Target, a eukaryotic ubiquitin-like domain-containing protein: MLIKVRTLTGKEIELDIEPDYKVHKIKERVEEKEGIPPAQQRLIFGGKQMADDKAASEYNLEGGATLHLVLALRGGR

Starting binder, a nanobody (VHH): QVQLVESGGGVVQAGGSLRLSCAASGSGVKIFEMAWYRQAPGNVRRLVAAISLVFGDTNYEDSVRGRFTISRDNAENTVSLQMNSLKPEDTAIYYCNVRFLKRGTVHAEDSWGQGTQVTVSS

The two are predicted to dock like this:
Amino acid sequence: MLIKVRTLTGKEIELDIEPDYKVHKIKERVEEKEGIPPAQQRLIFGGKQMADDKAASEYNLEGGATLHLVLALRGGR
Amino acid sequence: QVQLVESGGGVVQAGGSLRLSCAASGSGVKIFEMAWYRQAPGNVRRLVAAISLVFGDTNYEDSVRGRFTISRDNAENTVSLQMNSLKPEDTAIYYCNVRFLKRGTVHAEDSWGQGTQVTVSS
Repeated sequence: MLIKVRTLTGKEIELDIEPDYKVHKIKERVEEKEGIPPAQQRLIFGGKQMADDKAASEYNLEGGATLHLVLALRGGR
Repeated sequence: QVQLVESGGGVVQAGGSLRLSCAASGSGVKIFEMAWYRQAPGNVRRLVAAISLVFGDTNYEDSVRGRFTISRDNAENTVSLQMNSLKPEDTAIYYCNVRFLKRGTVHAEDSWGQGTQVTVSS
């Protein structure tokens, strides 16, 4: 199914995914296109942050869905 | 392209408090995170605290957890760092940092303030 990942500034990244993809794999597809490591990605659908270990089907993703990408908060060192 | 205005530094005795403020602005960008870093003499600049302007969640360096609080102010793109129970080890130049996206991009850029001196005397 084709989905879009949209940034805070409105840029959209189109992905072709399967319903059994884990969210982490969706983040890997974003990395392949844009070079953002999965650990730096927060994906939001339906107002909720998506968990890496859940499948796309668990969020009821369908073709034409839009996910929102927000970059992860920096950690201290 | 992004403007930062820092305030609130100074000299204080150990056990005292200071409040730092940072206001950020810029056209054609979406500011989504603000943070404070500090640099003590002879050391690298290190993160002190960060806050998401999207979700409001925070991260802190372990040495300041429970003593420092980063928060968003009512003014747009403005954050404060409340520093309580200050120790001489907190003496450093404190820098505001903002992360932003330019329109049509996915990679974050950042910008730094000029820094403000915090000195904690014993």

The site took in the target's Leu8–Thr9 loop, a sheet surface bearing Arg42, Ile44 and Val70, the helix end around Glu34 and Ile36, and the C-terminal tail, including Leu73 and Arg74. Numbering is sequential along each chain and follows no antibody scheme. All complexes were modeled, and the binding outcomes were predicted from those models rather than measured. Each design was made from, and compared with, the best one so far, called the template.

Thr105Val, in CDR3, left computed binding about level. The threonine had only grazed target Thr7 and Thr9, and valine likewise just brushed Thr9. Binder Leu101 gained packing against target Leu8, to no evident benefit, and the starting nanobody remained the template.

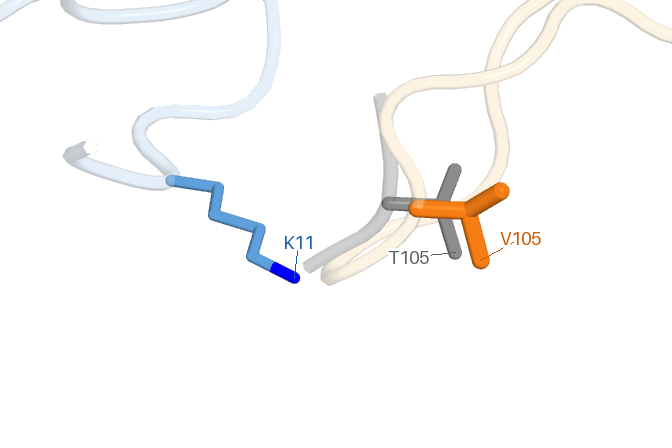
Thr105Val near target Lys11, with the old side chain in gray, the new one in orange and the target in blue. In every panel, a dashed line is a polar contact in that particular model; the text goes by what most predictions agree on, which may be fewer bonds.

Asn59Ser/Arg99Lys scored far below the template. Asn59 in CDR2 had rested on target Leu73 and hydrogen-bonded to the Arg74 backbone. Arg99 in CDR3 had bonded to the target's Ala72 backbone and lain against Arg74 despite their like charges. The variant could not be placed reliably. Shorter side chains may have lost hold of the tail, but neither substitution could be blamed alone.

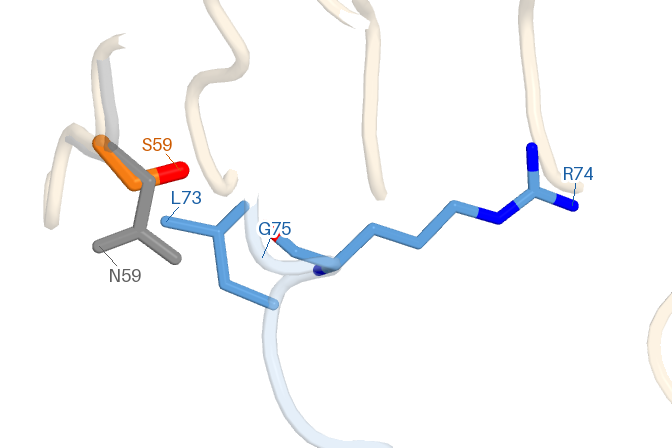
Asn59Ser, overlaid on the template's pose, with target Leu73, Arg74 and Gly75.

With Asn59Leu, computed binding went down. Leucine is close to asparagine in size and could in principle pack against target Leu73, but its side chain cannot hydrogen-bond to the tail's backbone. That was a plausible cost, although the model gave no dependable arrangement to inspect.

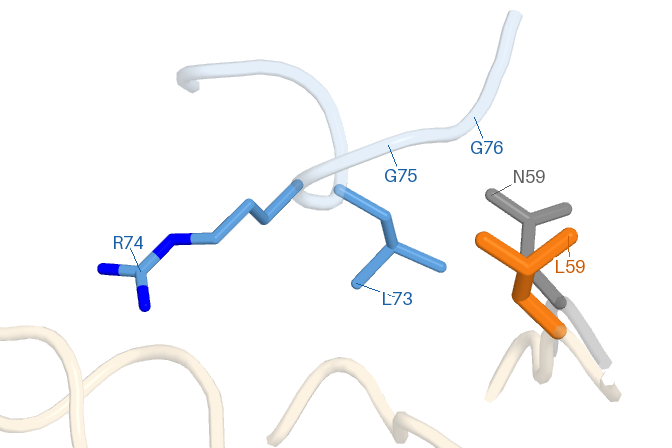
Asn59Leu beside target Leu73, Arg74, Gly75 and Gly76.

Asn59Asp also scored below the template, again with an uncertain placement. Aspartate keeps the shape of asparagine but trades its hydrogen-bond donor for a negative charge. Together with the leucine result, this suggested that the target's tail favored the amide itself.

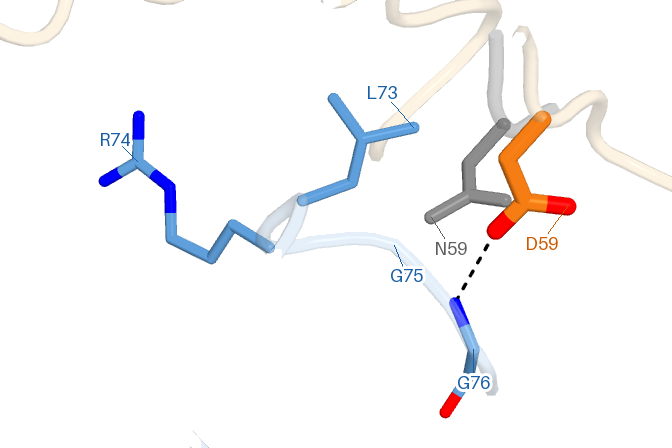
Asn59Asp with the target's tail from Leu73 to Gly76.

Leu101Gln/Gly104Pro made no appreciable difference to computed binding and was not kept. In CDR3, leucine's packing on target Thr9 gave way to glancing contacts from glutamine, while the backbone at proline gained a hydrogen bond to target Lys11. Binder Lys30 also reached target Thr9, so gains and losses may have canceled.

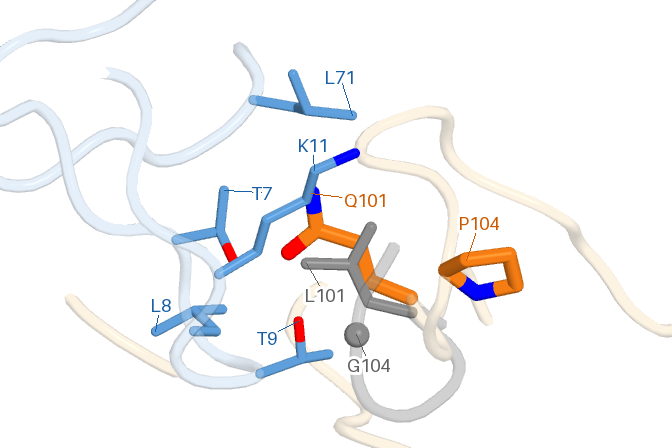
Leu101Gln/Gly104Pro among target Thr7, Leu8, Thr9, Lys11 and Leu71.

Computed binding fell sharply with Phe32Tyr/Leu101Phe. Phe32 in CDR1 had sat against target Leu8 and Leu71, and binder Leu101 against target Thr9. A hydroxyl between leucines or a bulky ring beside the loop could each have been unfavorable, but no trustworthy complex emerged, and their effects were not separated.

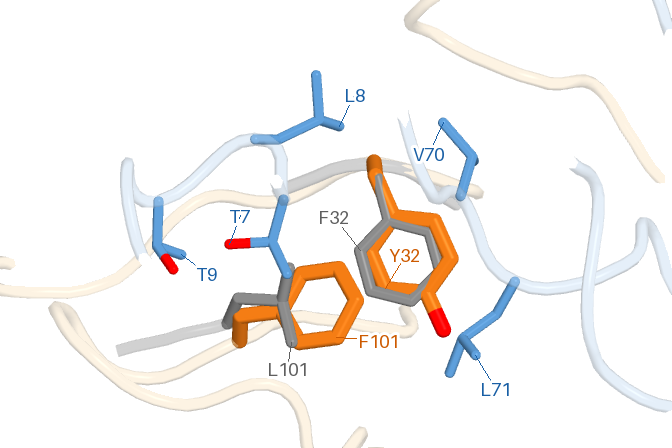
Phe32Tyr/Leu101Phe with target Thr7, Leu8, Thr9, Val70 and Leu71.

Asn59Arg/Asp110Asn scored far below the template. It removed both the amide that bonded to the target's Arg74 backbone and the CDR3 carboxylate that paired with that arginine's side chain. Making the binder more positive beside an arginine-rich tail may have added to the cost, though the binding geometry remained unresolved.

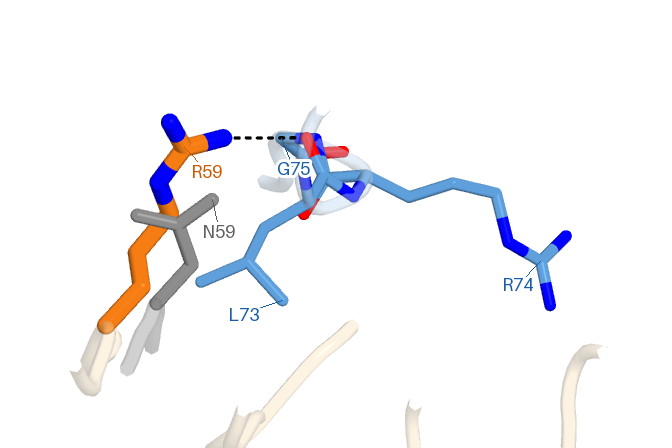
Asn59Arg next to target Leu73, Arg74 and Gly75.

Glu33Asp/Gly104Asn raised computed binding and became the template. In CDR1, Glu33 had packed against target Leu73 and Arg74 and bonded to the latter's backbone; the shorter aspartate kept the Leu73 contact and formed a salt bridge with Arg74. In CDR3, where glycine had made little contact, Asn104 formed backbone hydrogen bonds with target Thr9, which also bonded to the backbone of binder Lys102.

Binder Leu47 and Asn97 gained contacts with target Arg74, while binder Asp110 lost its salt bridge and Val54 and His107 lost some packing. Either the new charge pairing or the better-anchored loop could have accounted for the gain.

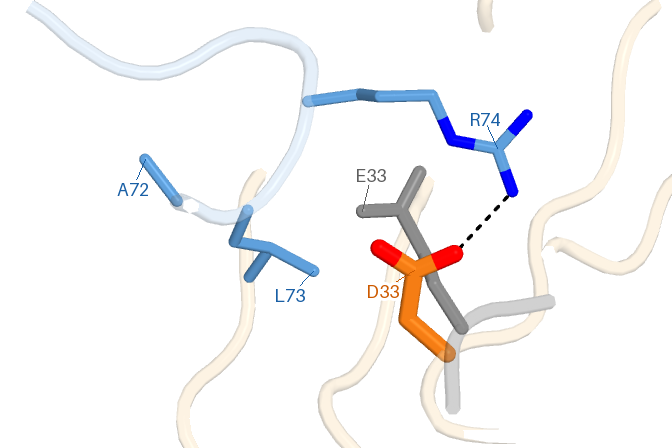
Glu33Asp alongside target Ala72, Leu73 and Arg74.

His107Arg lowered computed binding. The CDR3 histidine had hydrogen-bonded to the backbone of target Glu34, whereas arginine found no lasting partner. Backbone bonds from binder Lys102 and Asn104 to target Thr9 also disappeared, suggesting that histidine helped position the whole loop.

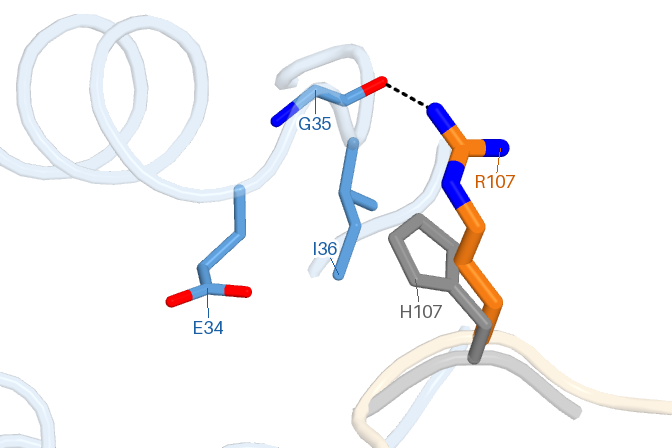
His107Arg near target Glu34, Gly35 and Ile36.

Arg103Ile scored above the template and was carried forward. Both residues at this CDR3 position only skimmed target Thr9, so the contacts did not explain the improvement. Removing a positive charge or restricting the loop with a branched side chain might have helped.

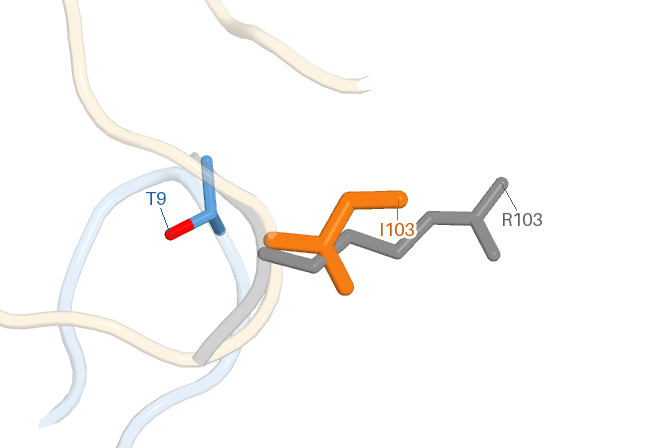
Arg103Ile beside target Thr9.

Asp57Glu sent computed binding steeply down. The CDR2 aspartate had formed a salt bridge with target Arg42, but glutamate lay against target Leu73 instead. Since the charge was unchanged, the extra methylene probably put the carboxylate out of register with its partner.

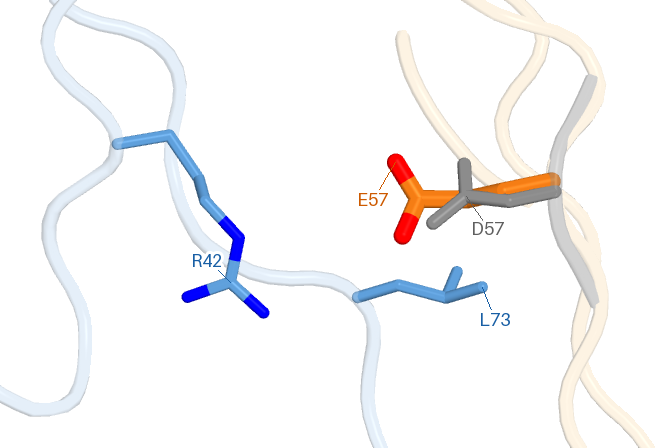
Asp57Glu with target Arg42 and Leu73.

Phe32Ser/Val106Gly came in far below the template. Serine retained contact with target Leu71 but not Leu8, and glycine gave up the CDR3 valine's packing on target Thr7, Glu34 and Ile36. Some backbone bonding to target Thr9 went too. New contacts from neighboring binder residues apparently could not replace the nonpolar bulk, though each substitution's share was unknown.

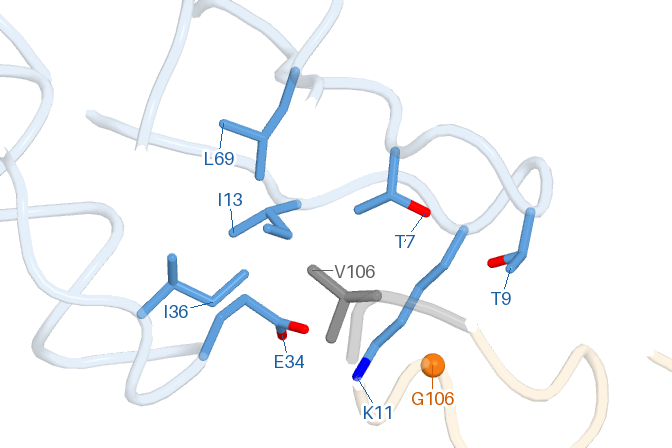
Val106Gly amid target Thr7, Thr9, Lys11, Ile13, Glu34, Ile36 and Leu69.

Asp57Gln/Asn59Asp produced a large drop in computed binding. Glutamine reduced the salt bridge with target Arg42 to a neutral residue's hydrogen bond. Binder Asp59 touched target Arg77, abandoning asparagine's packing on Leu73 and Gly75 and its bond to the Arg74 backbone. Asn59Asp had already been unfavorable alone, so the drop could not be assigned simply to position 57.

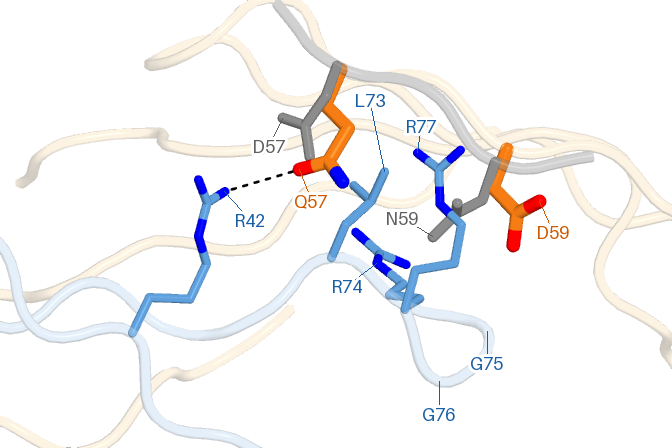
Asp57Gln/Asn59Asp with target Arg42 and the tail from Leu73 to Arg77.

Asn104Gln/Ala108Gly scored below the template. Asn104 had hydrogen-bonded with target Thr9 and the Lys11 backbone, while the longer glutamine scarcely reached Lys11. Binder Thr105 also lost its bond to target Thr9. Position 108 stayed at the fringe of target Leu71, so the contacts pointed toward position 104, although glycine could also have loosened CDR3.

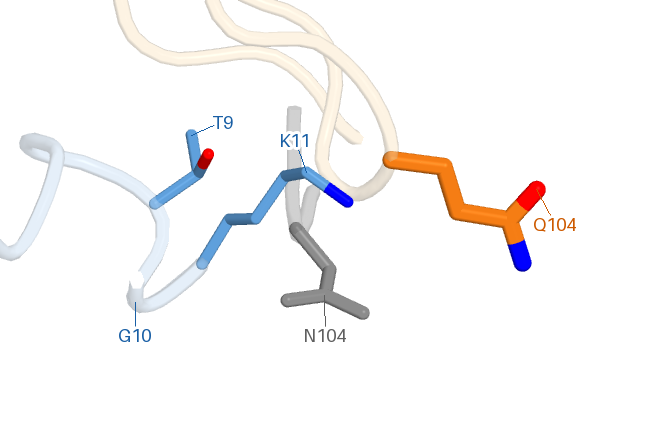
Asn104Gln by target Thr9, Gly10 and Lys11.

Computed binding went up with Val106Ile, which entered the template. Isoleucine preserved valine's contacts with target Thr7, Glu34 and Ile36 and extended to Leu69, while binder His107 settled against target Ile36. The added carbon probably filled the largely nonpolar recess between helix and sheet more completely.

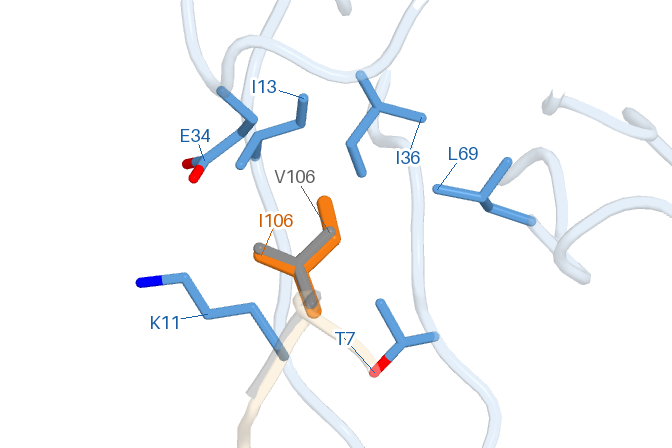
Val106Ile among target Thr7, Lys11, Ile13, Glu34, Ile36 and Leu69.

Val54Thr brought computed binding down. The CDR2 valine had packed against target Leu8 and Val70, and threonine made only faint contact with them. The side chains are similar in shape, so the likely cause was a hydroxyl replacing a methyl on a hydrophobic patch.

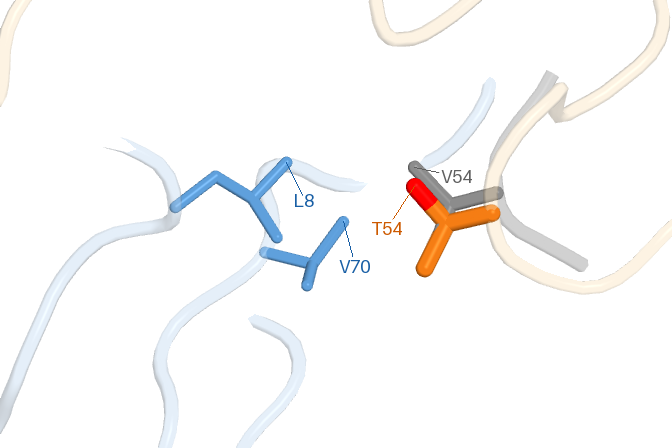
Val54Thr facing target Leu8 and Val70.

Asp110Glu scored about even with the template and was not adopted. Aspartate by then had no persistent target contact, and the longer glutamate restored a salt bridge with target Arg74. Binder Asn97 lost its backbone bond to that arginine, which may have offset any gain.

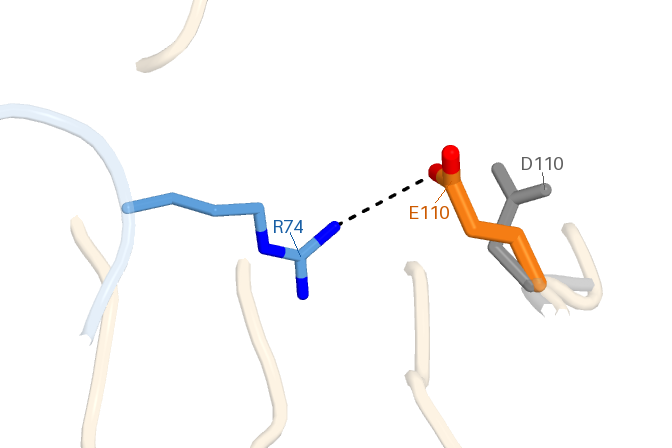
Asp110Glu near target Arg74.

The best design overall was Glu33Asp/Arg103Ile/Gly104Asn/Val106Ile, with computed binding far above the start and a confidently modeled interface.

Its sequence: QVQLVESGGGVVQAGGSLRLSCAASGSGVKIFDMAWYRQAPGNVRRLVAAISLVFGDTNYEDSVRGRFTISRDNAENTVSLQMNSLKPEDTAIYYCNVRFLKINTIHAEDSWGQGTQVTVSS

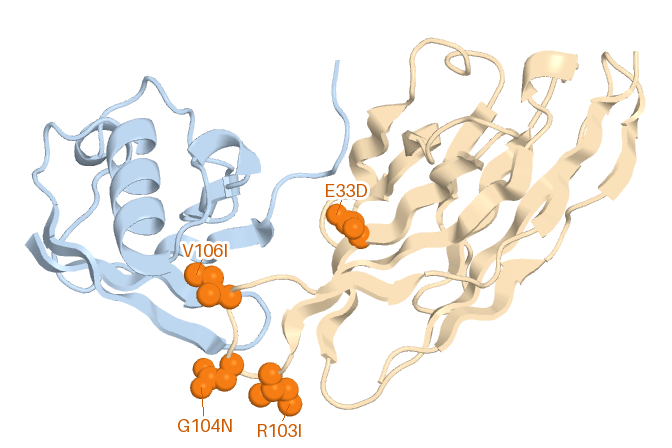
The whole complex, with the target in pale blue, the binder in pale orange and the substituted side chains as orange spheres.

Taken together, the predictions favored a binder that met the target's arginines with short, well-placed polar side chains: Asp57 for target Arg42, Asp33 for target Arg74, and Asn59 for the tail's backbone, supported by binder Asn97 and Arg99. They favored nonpolar Phe32 and Val54, alongside the untested Phe55, over the target patch formed by Leu8, Ile44, Val70 and Leu71. In CDR3, the preferred combination was Ile103, Asn104 bonding along target Thr9 and Lys11, Ile106 reaching target Leu69, and His107 holding the backbone of target Glu34.

On the binder, the predictions argued against replacing Asn59 or His107, lengthening Asp57, and putting a hydroxyl at position 54. Paired substitutions also cautioned against stripping bulk from positions 32 and 106. Keeping a residue's charge or shape did not ensure that computed binding held, and a further salt bridge to target Arg74 brought no clear predicted benefit.